Side-chain swaps in a minibinder against a MIP18 family-like protein

The target is a MIP18 family-like domain-containing protein from the Patescibacteria group, possibly one domain of the full protein. Its site combines loop residues with a largely nonpolar helical face, and the binder is a helical chain of 82 residues.

Target sequence: MMTKQQVWDKLRKVIDPELKINIVDLGLVYKVTVGKKIHILMTLTSPGCPLAGMFEALVKHALKQLPRIDVDRDVQIELTFDPPWTSDMMSEAAKAELGF

Starting binder: GRRLSEEDERILDRYSVMMAAAYYEMGLSLEELREIMLSATEDEELKRLLRDYWDEFREFAREFRGDYRSFLRAFRERRRRR

Backbone model:
């Protein structure tokens, strides 16, 4: 059985290239649910970003490292902007790194 | 006739940042990067722009020796001079 912790660990390897901080510490991952499928509810720092598809592809690539996974079958990524992301959603370490 | 607008150049620069980070920081191969980049949009005009751009990125990445920060700076300078 795939655990939530294993999924969160892989998501921490996905780096926002402009901020150079992983997407989990940036607060971009709102929810991870593990059942028949892995469901990831996430956001971006701004709506309408032309790079949204690249972020989704990078997330799927990171999850390919999970044992016995078919990311196209087993993973659902949902992009939402409700609530919209704010810098308060970052971890304290990420805020300190970026000077918030 | 397609011309590179300032908006197109800004979009390509943002793609450059993401691809360089994926290459140097996440360790993706150039082949993996190509597939990720081309799958990133369903907009056929943007996809065509990215295909033309990809050849430039790939050739520079194969020739460049250095780290992520110096790569990105040098690639941006190369593009600016065109």
């Amino acid at each position: 059985m795939m655990t939530k912790q294993q999924v969160w660990d892989k998501l921490r390897k996905v780096i926002d290239p402009e901020l150079k901080i992983n997407i989990v510490d940036l607060g971009l991952v709102y929810k991870v649910t593990v059942g028949k499928k892995i469901h990831i509810l996430m956001t971006l720092t701004s709506p309408g970003c032309p790079l949204a598809g690249m972020f989704e592809a990078l997330v799927k690539h990171a999850l390919k490292q999970l044992p016995r996974i078919d990311v196209d079958r087993d993973v659902q990524i949902e992009l939402t902007f409700d609530p919209p992301w704010t810098s308060d959603m970052m971890s304290e370490a990420a805020k300190a790194e970026l000077g918030f | 006739g397609r011309r590179l607008s300032e908006e197109d150049e800004r979009i390509l620069d943002r793609y450059s940042v993401m691809m360089a980070a994926a290459y140097y920081e996440m360790g993706l191969s150039l082949e993996e990067l190509r597939e990720i980049m081309l799958s990133a949009t369903e907009d056929e005009e943007l996809k065509r722009l990215l295909r033309d751009y990809w050849d430039e990125f790939r050739e520079f990445a194969r020739e460049f020796r250095g780290d992520y920060r110096s790569f990105l700076r040098a690639f941006r300078e190369r593009r600016r001079r065109r």

The binder's first helix lies across target P17, P50, L51 and M54 and reaches K20, while its second follows the target helix from G53 to H61. All structures and changes in binding are computed predictions, and none has been checked by experiment. Swaps always refer to the binder, and each design is compared with the current lead, initially the starting binder.

The first design is L28K/Y68F. Loop residue L28 rests on target H61, while Y68 lies against target K20 and hydrogen-bonds to the P17 backbone. Predicted binding is much weaker, with no reliable placement of the binder. Either the new charge near H61 or the missing hydroxyl could be responsible.

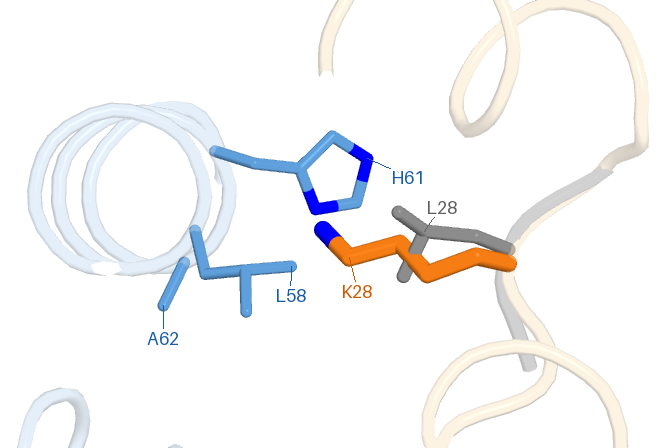
L28K, overlaid on the earlier pose, near target L58, H61 and A62, with the old side chain gray, the new one orange and target residues blue. In every panel, a dashed line is a polar contact in that particular model; the text goes by what most predictions agree on, which may be fewer bonds.

E32Q/A40L changes a hydrogen-bond partner of target H61 and an alanine lying against target G53 and M54. The pair makes predicted binding much weaker and leaves the complex uncertain. Glutamine removes a charge beside the histidine, and leucine may fit poorly against the helix backbone exposed at G53.

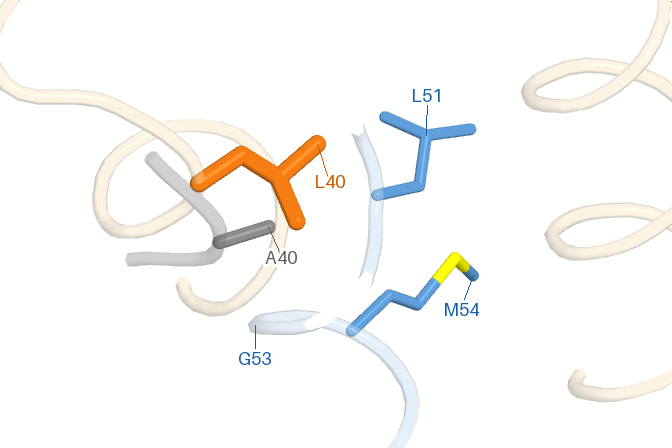
A40L beside target L51, G53 and M54.

In I36V/L46V, the isoleucine contacts target M54, A57, L58 and H61, and the leucine has no lasting target contact. Predicted binding is stronger, and this becomes the current lead. V36 keeps the same partners, and V46 stays off the interface. Valine may let the helices fit more comfortably, but the contacts do not explain the gain.

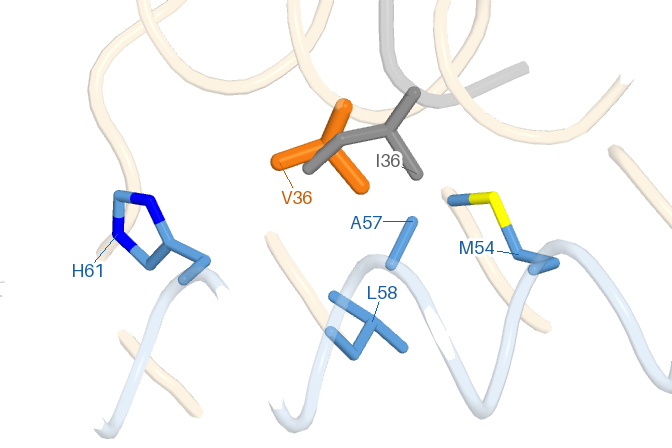
I36V among target M54, A57, L58 and H61.

A22R/E25V replaces an alanine that grazes target L58 and a glutamate salt-bridged to target K20. The result is much weaker predicted binding, without a dependable pose. Arginine may be too large and polar for the space near L58, and valine cannot form the salt bridge.

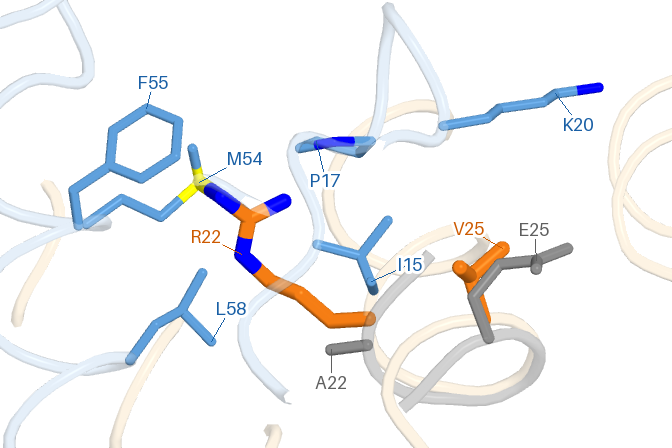
A22R/E25V with target I15, P17, K20, M54, F55 and L58.

A21T/E25I changes the same glutamate, along with an alanine resting on target P17. Predicted binding comes out stronger, and both swaps join the lead. T21 and I25 now reach target I15 while staying against P17 and K20, respectively. Binder Y68 gains a hydrogen bond to K20, though Y15 leaves target M54. The salt bridge from position 25 is thus dispensable, perhaps because covering I15 compensates.

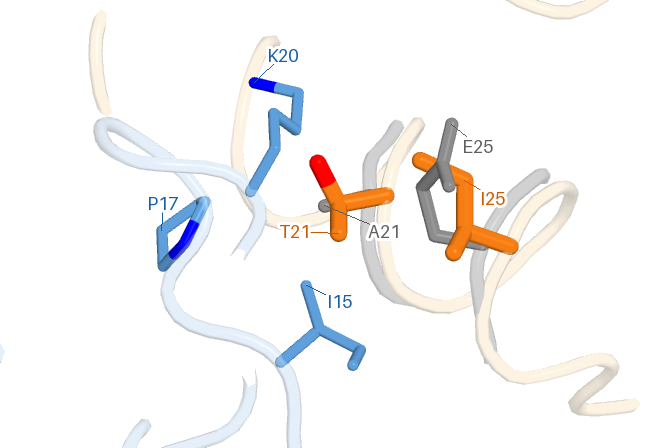
A21T/E25I beside target I15, P17 and K20.

Next, I25A/S39G shortens the side chain on target I15 and K20 and removes a serine that brushes target A57. Predicted binding is far weaker. A25 hardly reaches I15, the Y68 hydrogen bond to K20 disappears, and binder R69 sits near that like-charged lysine. Lost nonpolar contact is a plausible cause, although glycine may also loosen the second helix.

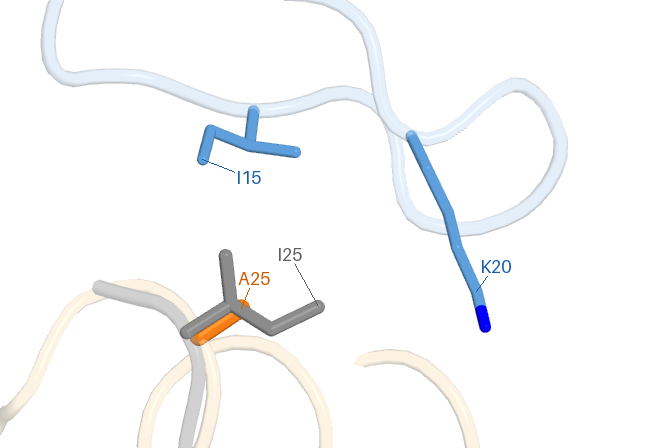
I25A beside target I15 and K20.

I25R/E35F alters that isoleucine on I15 and K20 again, together with a glutamate in slight contact with target K64. Much weaker predicted binding follows, and no convincing pose emerges. Arginine may be repelled by K20, while phenylalanine takes away a negative charge near K64.

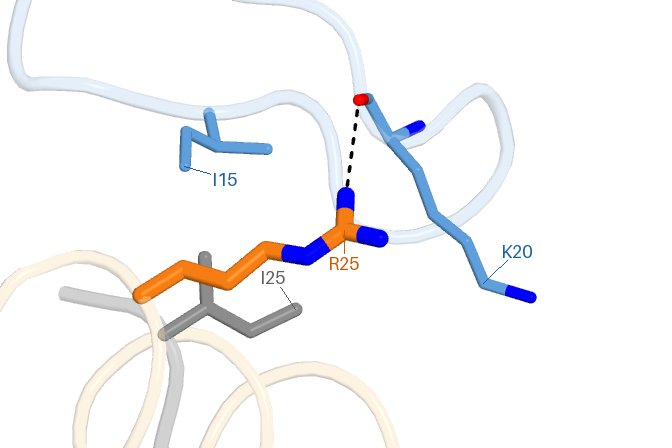
I25R beside target I15 and K20.

L28R/E32S replaces two residues that both lean on target H61. Here predicted binding is much weaker and the binder's position is unresolved. As with L28K, a positive side chain may be a poor substitute for leucine, though neither swap is tested alone.

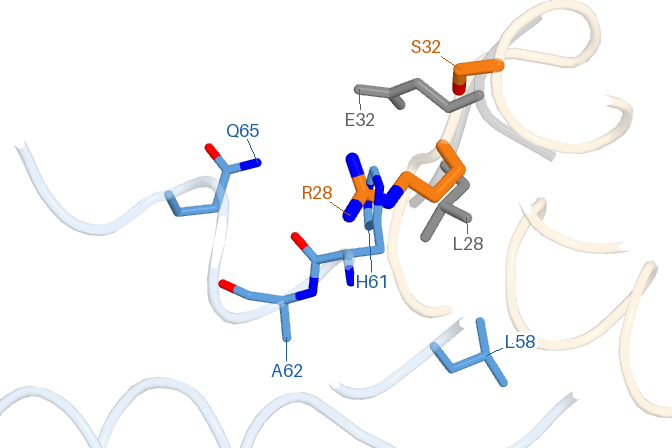
L28R/E32S, overlaid on the earlier pose, near target L58, H61, A62 and Q65.

E32S/A40V combines that change beside H61 with a swap of the alanine on target G53 and M54. This design has far weaker predicted binding. S32 only skims H61, while V40 keeps the alanine's partners, and a new salt bridge from binder E35 to target K64 does not make up the difference. Serine is probably too short, and branched valine may suit the helix less well than alanine.

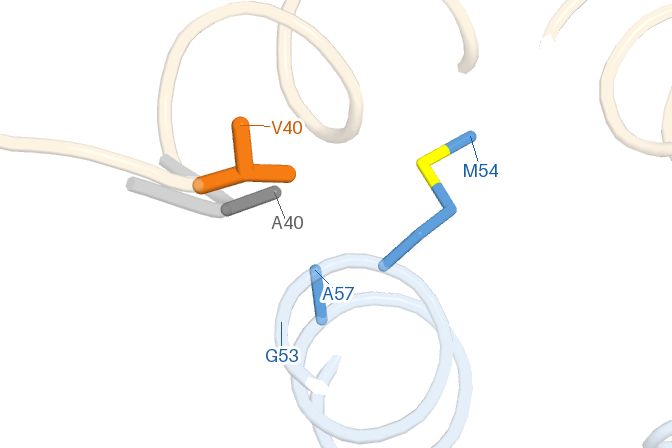
A40V against target G53, M54 and A57.

In A22R/M37I, the alanine lies at the edge of target L58 and the methionine contacts target M54. Predicted binding becomes much weaker, with no trustworthy complex to inspect. Both designs carrying R22 fare this way, which casts suspicion on the arginine without clearing its partner swaps.

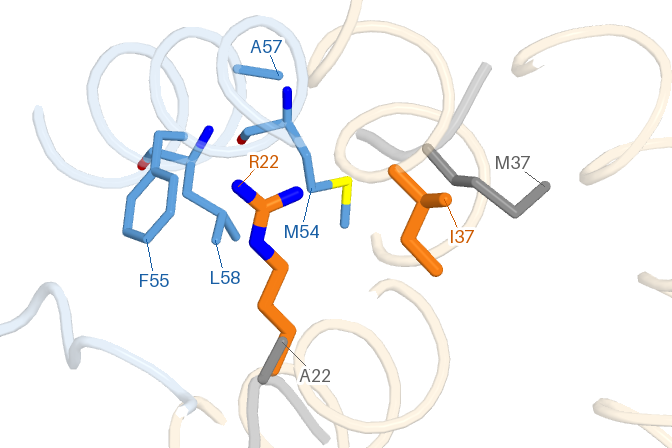
A22R/M37I, overlaid on the earlier pose, near target M54, F55, A57 and L58.

T21V/L33W changes the threonine on target I15 and P17 and a leucine just within reach of target M54. The outcome is much weaker predicted binding and an uncertain pose. Valine keeps threonine's shape but lacks its hydroxyl, while tryptophan's bulk may disturb the binder's own packing.

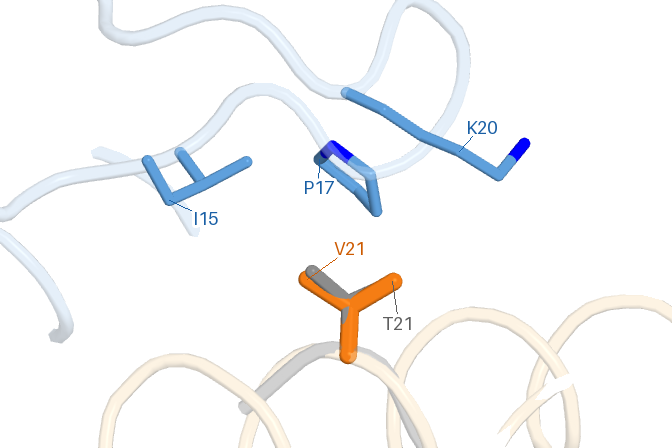
T21V beside target I15, P17 and K20.

A22S/V36F involves the alanine near target L58 and the valine set among target M54, A57, L58 and H61. Predicted binding is far weaker, and the binder cannot be placed reliably. An aromatic ring may hold the helices apart where valine and isoleucine fit, and serine adds polarity near a nonpolar surface.

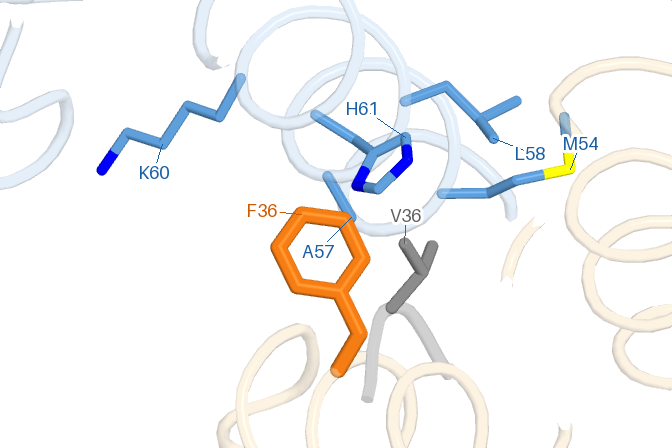
V36F among target M54, A57, L58, K60 and H61.

R14M/A40Y replaces an arginine lying on target P50 and the alanine on target G53 and M54. Predicted binding is weaker. M14 touches P50 and L51, Y40 retains the alanine's partners, and binder Y15 regains target M54, so the contacts offer no clear explanation. The loss is milder than in the designs with leucine or valine at 40, which argues against a simple size rule.

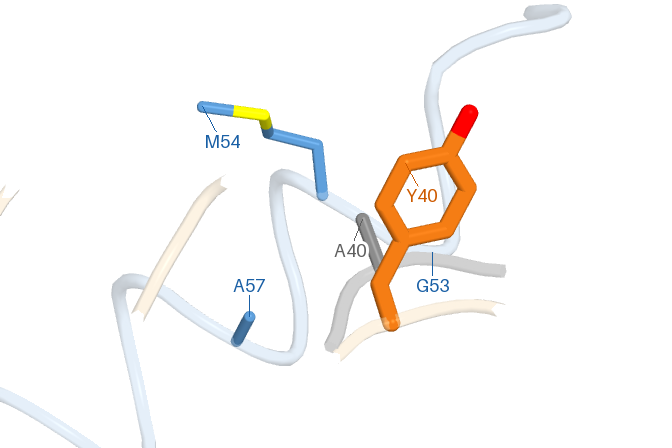
A40Y against target G53, M54 and A57.

I25L/Y68D changes the isoleucine on target I15 and K20 and the tyrosine that lies against K20 and hydrogen-bonds to it. With these swaps predicted binding is stronger, and both enter the lead. L25 keeps both partners and D68 forms a salt bridge with K20, although binder M18 loses target L58. The likely benefit is that the lysine has a charged partner while position 25 remains nonpolar.

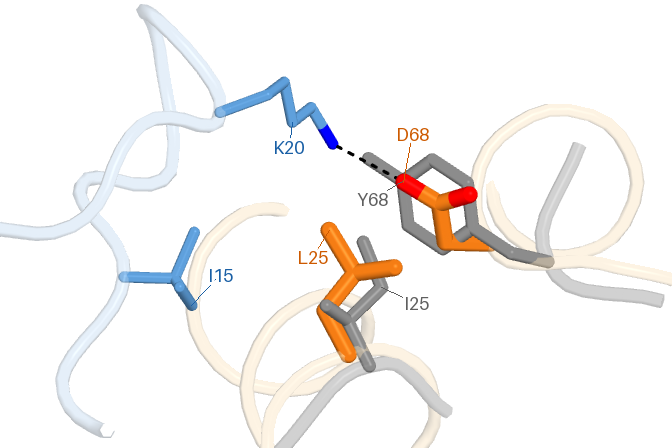
I25L/Y68D beside target I15 and K20.

R14Q/M18L alters the arginine, now on target P50 and L51, and a methionine spanning target P17, L51, M54 and F55. Weaker predicted binding results. Q14 keeps only L51, and L18 trades F55 for L58. The longer original side chains may reach P50 and F55 more easily.

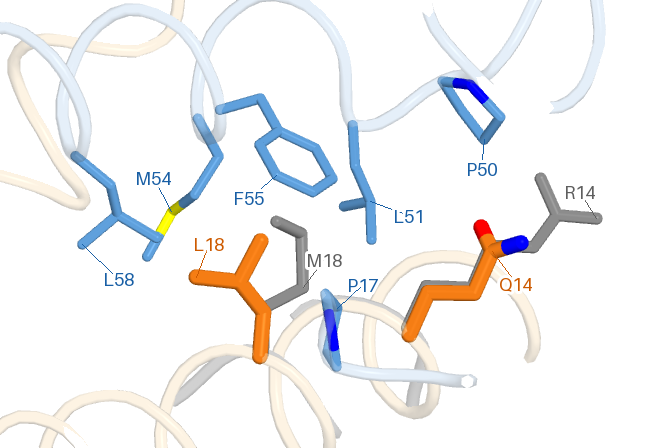
R14Q/M18L with target P17, P50, L51, M54, F55 and L58.

L38R/D68F replaces a leucine with no persistent target contact and the aspartate paired with target K20. Predicted binding turns out weaker. R38 stays off the interface, and F68 lies against K20 without pairing its charge. The lost salt bridge is the likelier cause, though R38 could act through the binder's fold.

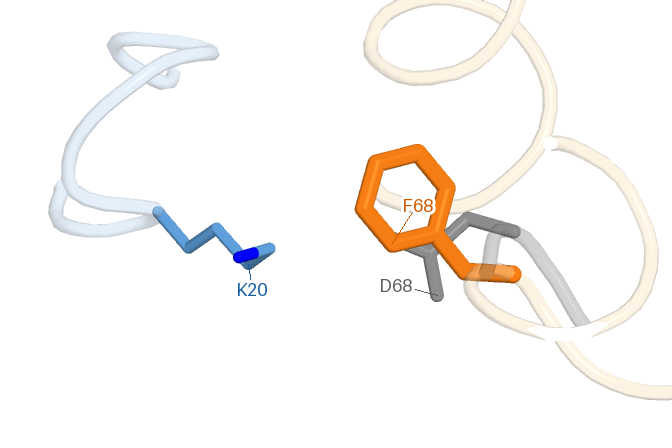
D68F beside target K20.

The best design is therefore the lead carrying A21T/E25L/I36V/L46V/Y68D. Its predicted binding is much stronger than the starting binder's, and its interface is modelled with confidence.

Final binder: GRRLSEEDERILDRYSVMMATAYYLMGLSLEELREVMLSATEDEEVKRLLRDYWDEFREFAREFRGDDRSFLRAFRERRRRR

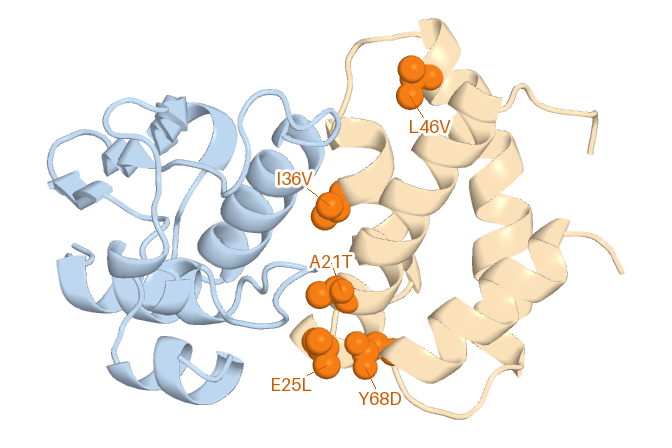
The final complex, with the target pale blue, the binder pale orange and side chains that differ from the start as orange spheres.

The predictions favor broad nonpolar contact with a charge pair at one side. On the binder's first helix, the long side chains of R14 and M18 reach target P50 and F55, Y15 and M19 join M18 on target M54, and M26 covers target V14, I15 and L58. Around target I15, P17 and K20, they favor threonine at 21, which hydrogen-bonds to K20 in the final model, leucine or isoleucine at 25, and aspartate at 68. Along the target helix, they favor compact V36 and A40, with L28 and E32 against target H61.

The predictions disfavor designs with a positive charge at binder position 22, 25 or 28, a shortened side chain at 25 or 32, phenylalanine at 36 or 68, or a replacement for the alanine at 22 or 40. Every swap comes paired with another, so these preferences for individual positions remain inferences.